Reshaping a nanobody against a Pseudomonas NIPSNAP protein

The target is a NIPSNAP family protein from Pseudomonas, or possibly one domain of it. The nanobody's site spans a stretch of helical surface and the strand next to it.

Target sequence: MITCHVRYVIDPYQISAFESYSRQWIEVVTRMGGEHHGYFLPAEGANNIAYCLFSFPSLADYENYRRKAEQDPECVELITQATEQRFIVSYERSFLRPVLE

Starting nanobody: QWQLVESGGGLVQAGGSLRLSCTASGFAVSNGDTAWYRQTAGNEREWVAFISWYGGIFYAKSVKGRFTISRDNAKNTVYLQMNSLKPEDTAVYYCATLAEEPGSHIGRNYWGQGTPVTVSS

Every structure here, and every verdict on whether a mutation helps, hurts or makes no difference, comes from computation rather than measurement. Residues are numbered sequentially along each chain, without an antibody numbering scheme. Each step mutates the reference, meaning the best nanobody so far.

At the start, the binder's CDR2 loop lies against target residues from R66 to T80, its framework covers target T80 to R86, and its CDR3 loop runs along target Y91 to R93.

What happens with I to K at position 106 and G to D at position 107? The pair is predicted to weaken binding greatly. In the reference, binder I106 rests against target E92, and binder G107 forms a backbone-to-backbone hydrogen bond with target Y91. Two new charged side chains may disturb that close pairing, but the variant has no reliable pose to inspect.

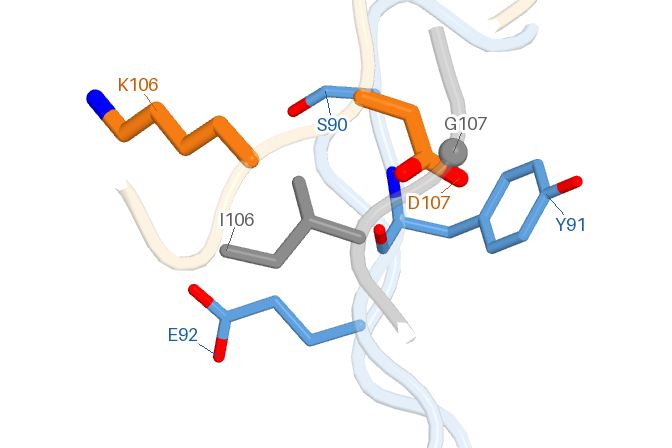
G to D at position 107 and I to K at position 106, with old side chains gray, new ones orange, and target S90, Y91 and E92 blue. Dashes in these pictures mark polar contacts in a single prediction; the description keeps to bonds found in a majority of the models.

How about G to D at position 107 with N to P at position 109? Predicted binding falls sharply, and the placement becomes uncertain. Binder N109 normally touches target T83 and hydrogen bonds to its backbone. Proline cannot donate that bond, though the aspartate shared with the previous step could also be responsible.

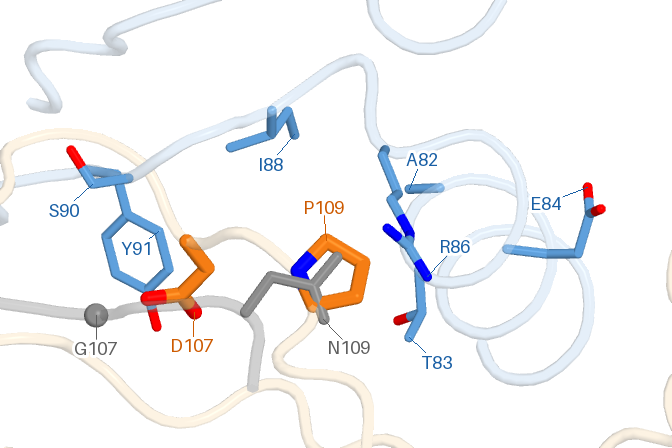
G to D at position 107 and N to P at position 109, overlaid on the reference pose near target T83 and Y91.

What do R to M at position 108 and N to D at position 109 do? They are predicted to weaken binding severely, leaving no dependable pose. Binder R108 only grazes target V89 and S90. Aspartate at 109 lacks the amide that can donate a hydrogen bond to target T83, and a more negative loop may sit poorly near target E84.

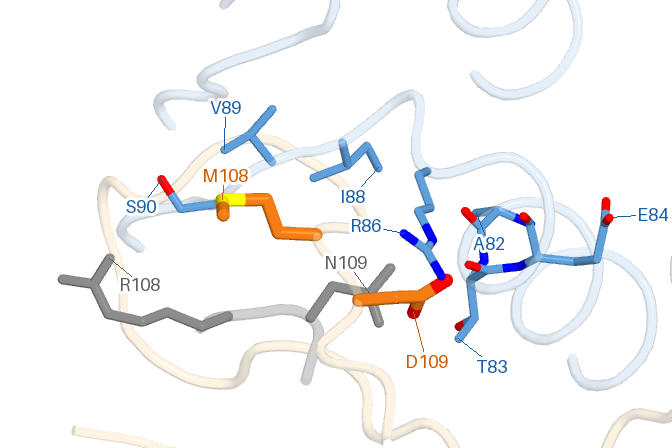
R to M at position 108 and N to D at position 109, overlaid on the reference pose near target T83, E84, V89 and S90.

What follows from G to S at position 56 and L to R at position 98? Together they are predicted to strengthen binding, and both enter the reference. Binder S56 brushes target E70 and Q71, where glycine had no steady contact. The longer R98 keeps leucine's contact with target Y91 and also reaches I79.

Elsewhere, binder S52 and the Y54 backbone gain hydrogen bonds to target E70, Y54 gains one to target E63, and binder N109 lets go of target T83. A better seated CDR2 may explain the gain, but neither mutation can claim it alone.

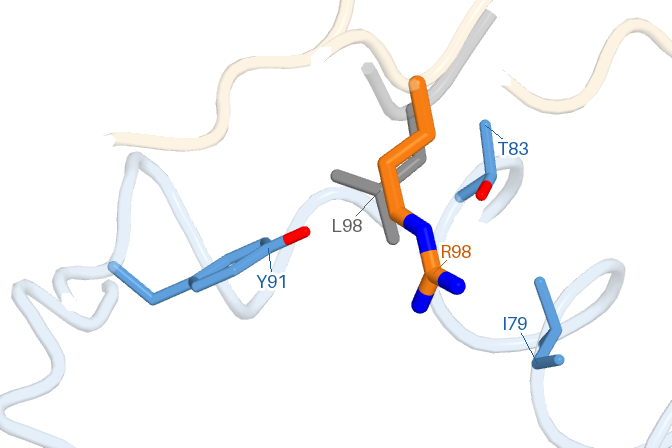
L to R at position 98, with target I79, T83 and Y91.

What about R to L at position 98 with I to V at position 106? Predicted binding is about the same, so the reference stays. Binder L98 keeps target Y91 but loses I79, and valine touches target E92 as isoleucine did. Binder N109 switches its hydrogen bond from the backbone of target I88 to that of T83. Arginine's extra reach appears dispensable here.

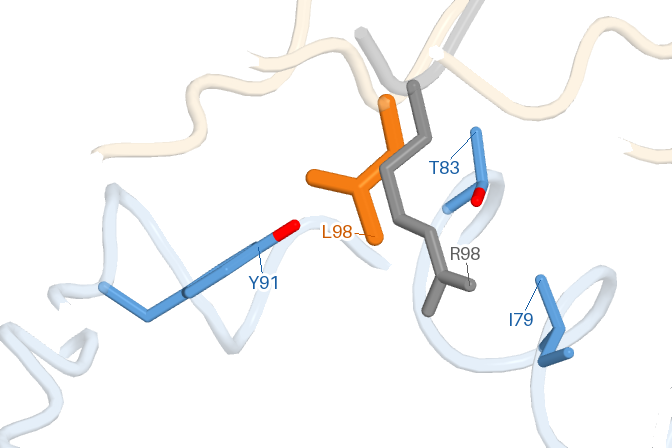
R to L at position 98, with target I79, T83 and Y91.

How does F to I at position 58 fare? This single mutation is predicted to weaken binding greatly, and no trustworthy pose emerges. Binder F58 lies across target Q71, P73 and V76. Isoleucine is also hydrophobic, but its smaller, branched shape probably cannot cover the patch as a flat ring does.

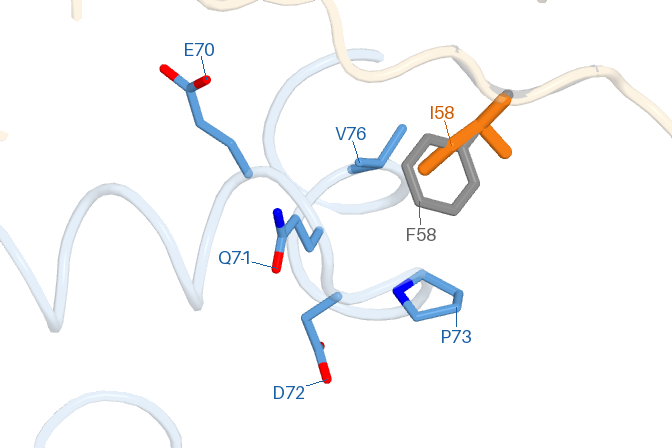
F to I at position 58, overlaid on the reference pose near target Q71, P73 and V76.

And S to W at position 104? Modelled binding is far weaker, with no clear placement. Binder S104 only skims target E92 and R93, so lost contacts hardly explain the result. The bulky ring may crowd the target's strand or reshape CDR3.

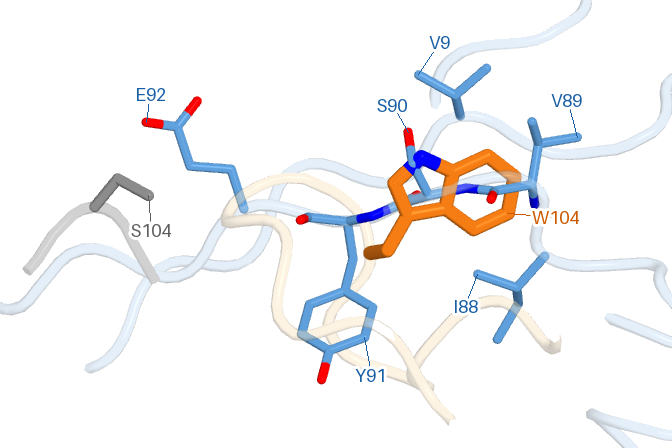
S to W at position 104, overlaid on the reference pose near target V9 and I88 to E92.

What comes of S to T at position 104 and H to G at position 105? The pair is predicted to strengthen binding and is carried forward. Binder T104 touches the target as lightly as serine did. Binder G105 keeps the backbone hydrogen bond with target R93 while giving up histidine's packing against R93 and F95. The contacts do not explain the gain, although glycine might let the loop bend with less strain.

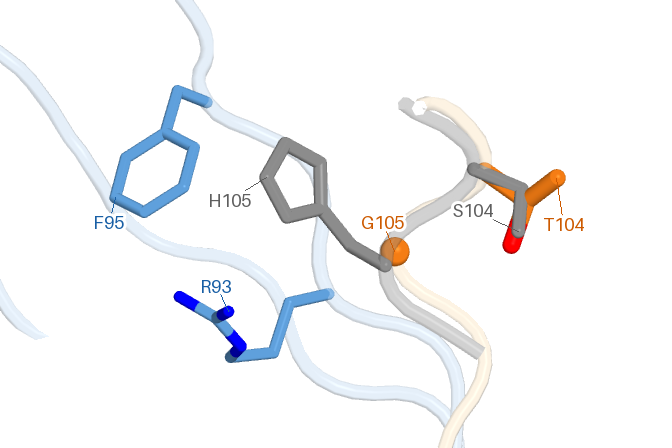
S to T at position 104 and H to G at position 105, with target R93 and F95.

What is the effect of S to E at position 52 and G to A at position 107? Predicted binding drops steeply, and the pose is unresolved. Binder S52 hydrogen bonds to target E70, which a glutamate would probably repel. At 107, even alanine's methyl group might hinder backbone pairing with target Y91.

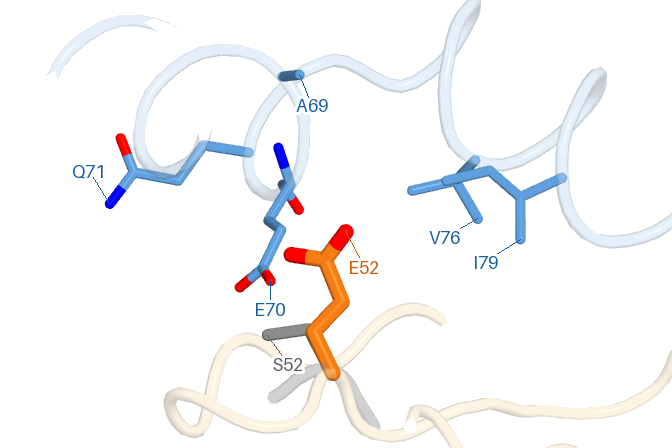
S to E at position 52, overlaid on the reference pose near target E70, Q71 and V76.

What does Y to K at position 54 do? It is predicted to weaken binding by a wide margin, with no credible pose. Binder Y54 hydrogen bonds to target E63 and lies against R66, R67 and E70. Lysine could suit the glutamates, but it removes the ring and brings positive charge near two arginines, which likely costs more.

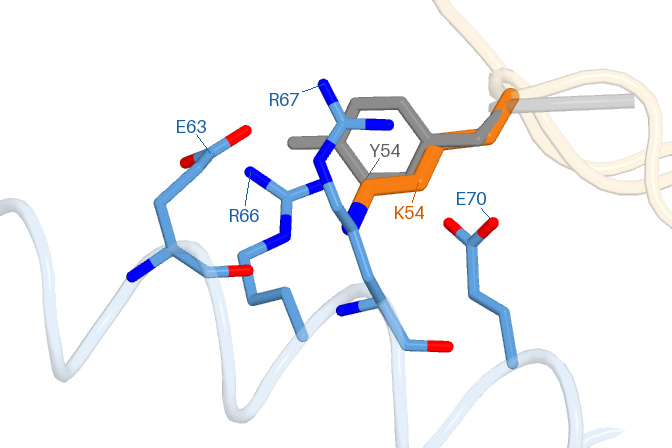
Y to K at position 54, overlaid on the reference pose near target E63, R66, R67 and E70.

How do W to H at position 53 and F to N at position 58 fare? Binding is expected to be much weaker, and the variant cannot be placed reliably. Binder W53 leans on target R66, while binder F58 covers target Q71, P73 and V76. Both become smaller and more polar. Given the isoleucine result, losing F58 may be enough.

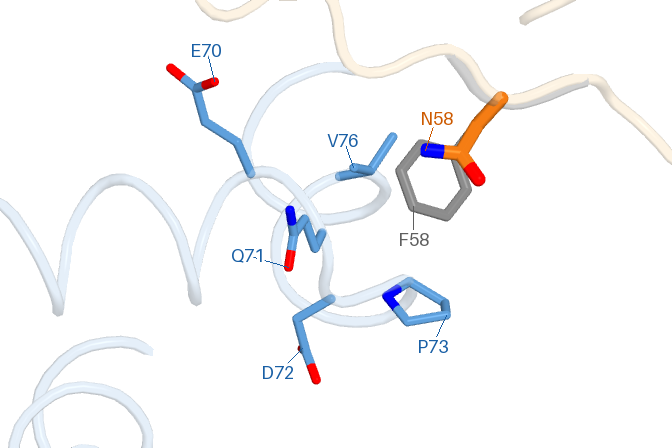
F to N at position 58, overlaid on the reference pose near target Q71, P73 and V76.

What about D to E at position 33 and S to D at position 56? They are predicted to weaken binding heavily, leaving the pose in doubt. Binder D33, in CDR1, already sits near the like charge of target E70, and binder S56 touches that same glutamate. Lengthening one acid and adding another probably increases repulsion.

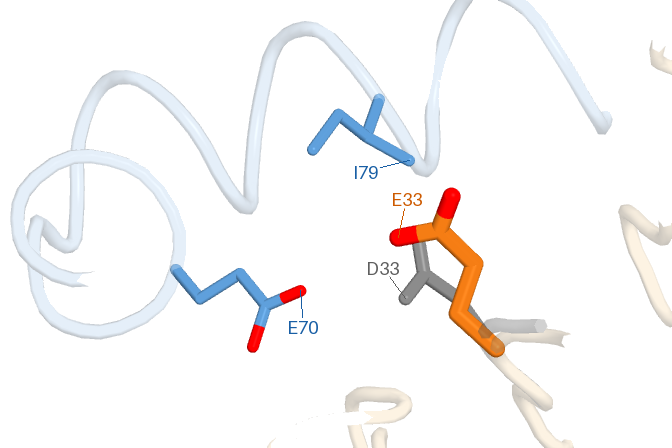
D to E at position 33, overlaid on the reference pose near target E70 and I79.

What happens with G to H at position 107? Predicted binding is far weaker, with no settled pose. This isolates the glycine that pairs with the backbone of target Y91. The aspartate and alanine variants fit the same reading: the close approach may leave no room for a side chain, or may need glycine's backbone flexibility.

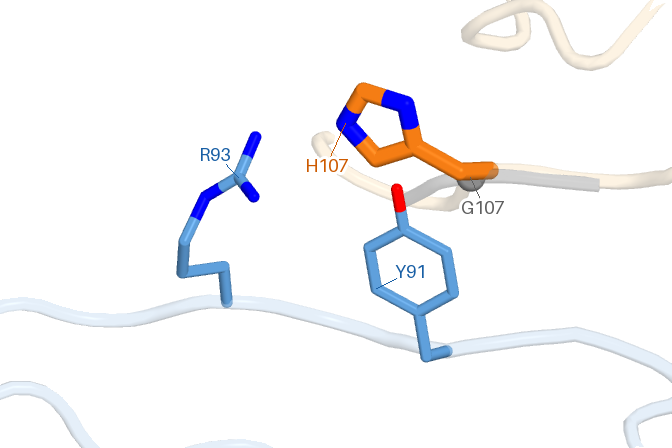
G to H at position 107, with target Y91 and R93.

And S to G at position 52? It is predicted to strengthen binding greatly and joins the reference. Serine's hydrogen bond to target E70 disappears, as does one from binder W47 to target E77. In exchange, the backbones of binder W53, G55 and S56 all gain hydrogen bonds to E70. Removing the side chain apparently lets the carboxylate nestle among the loop's backbone NH groups.

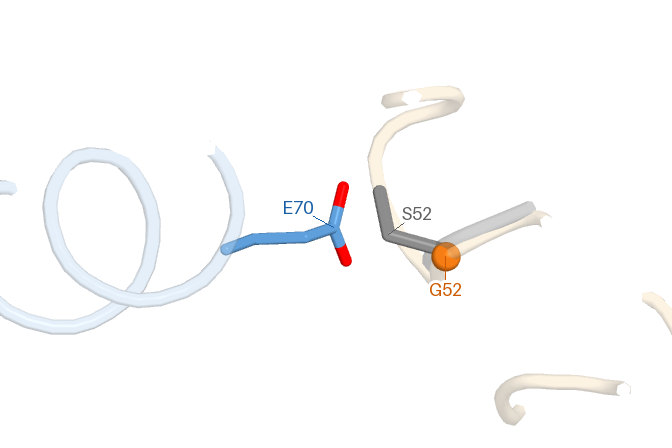
S to G at position 52, with target E70.

What does R to Q at position 98 change? Predicted binding holds roughly steady, and the reference keeps arginine. Glutamine still touches target Y91 but loses I79, and binder Y37 loses its packing against target T80. Leucine, arginine and glutamine all reach Y91, so charge seems to matter little here.

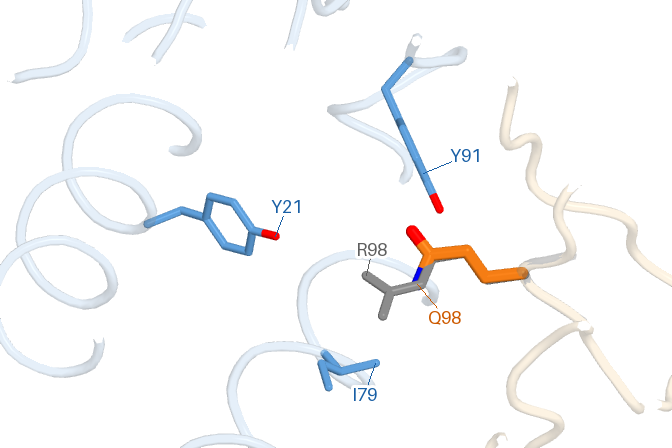
R to Q at position 98, with target Y21, I79 and Y91.

How about W to R at position 53 and S to L at position 56? The pair is predicted to weaken binding sharply and yields no convincing pose. Both original residues hold target E70 through their backbones, and binder S56 adds a side-chain hydrogen bond. Leucine cannot make that bond, and either replacement might distort the loop.

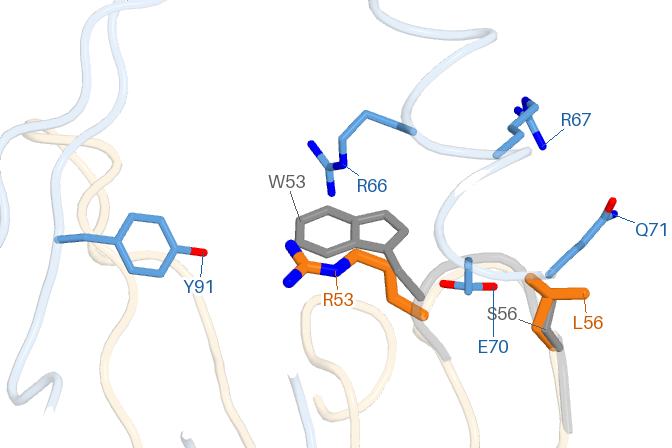
W to R at position 53 and S to L at position 56, overlaid on the reference pose near target R66, R67, E70 and Q71.

The best design carries S to G at position 52, G to S at position 56, L to R at position 98, S to T at position 104 and H to G at position 105. Its interface is modelled with confidence, and it is predicted to bind far more strongly than the start.

Final nanobody: QWQLVESGGGLVQAGGSLRLSCTASGFAVSNGDTAWYRQTAGNEREWVAFIGWYGSIFYAKSVKGRFTISRDNAKNTVYLQMNSLKPEDTAVYYCATRAEEPGTGIGRNYWGQGTPVTVSS

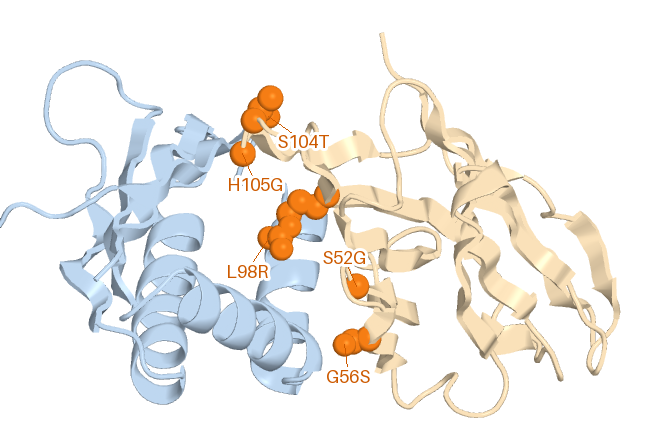
The final complex, with the target pale blue, the binder pale orange and side chains that differ from the start as orange spheres.

For this target, the predictions favor a CDR2 that cradles target E70 in backbone hydrogen bonds, with glycine at binder position 52 and a small hydrogen-bonding serine at 56. They favor aromatic rings on either side: binder Y54 against target E63, R66 and R67, and binder F58 over target Q71, P73 and V76. In CDR3, they favor backbone pairing with target R93 and Y91 through binder G105 and G107, with a small residue at 104, while position 98 accepts several side chains that reach Y91.

The binder's aromatic Y37, W47, F50 and W111 cover the surface around target T80 to E84, and binder E100 forms a salt bridge with target R93, though none of these was mutated. The predictions argue against bulk at binder position 104, a side chain at 107 and loss of the rings at 54 or 58. With less certainty, because those mutations came in pairs, they also discourage added acids near target E70 and proline or aspartate at binder position 109.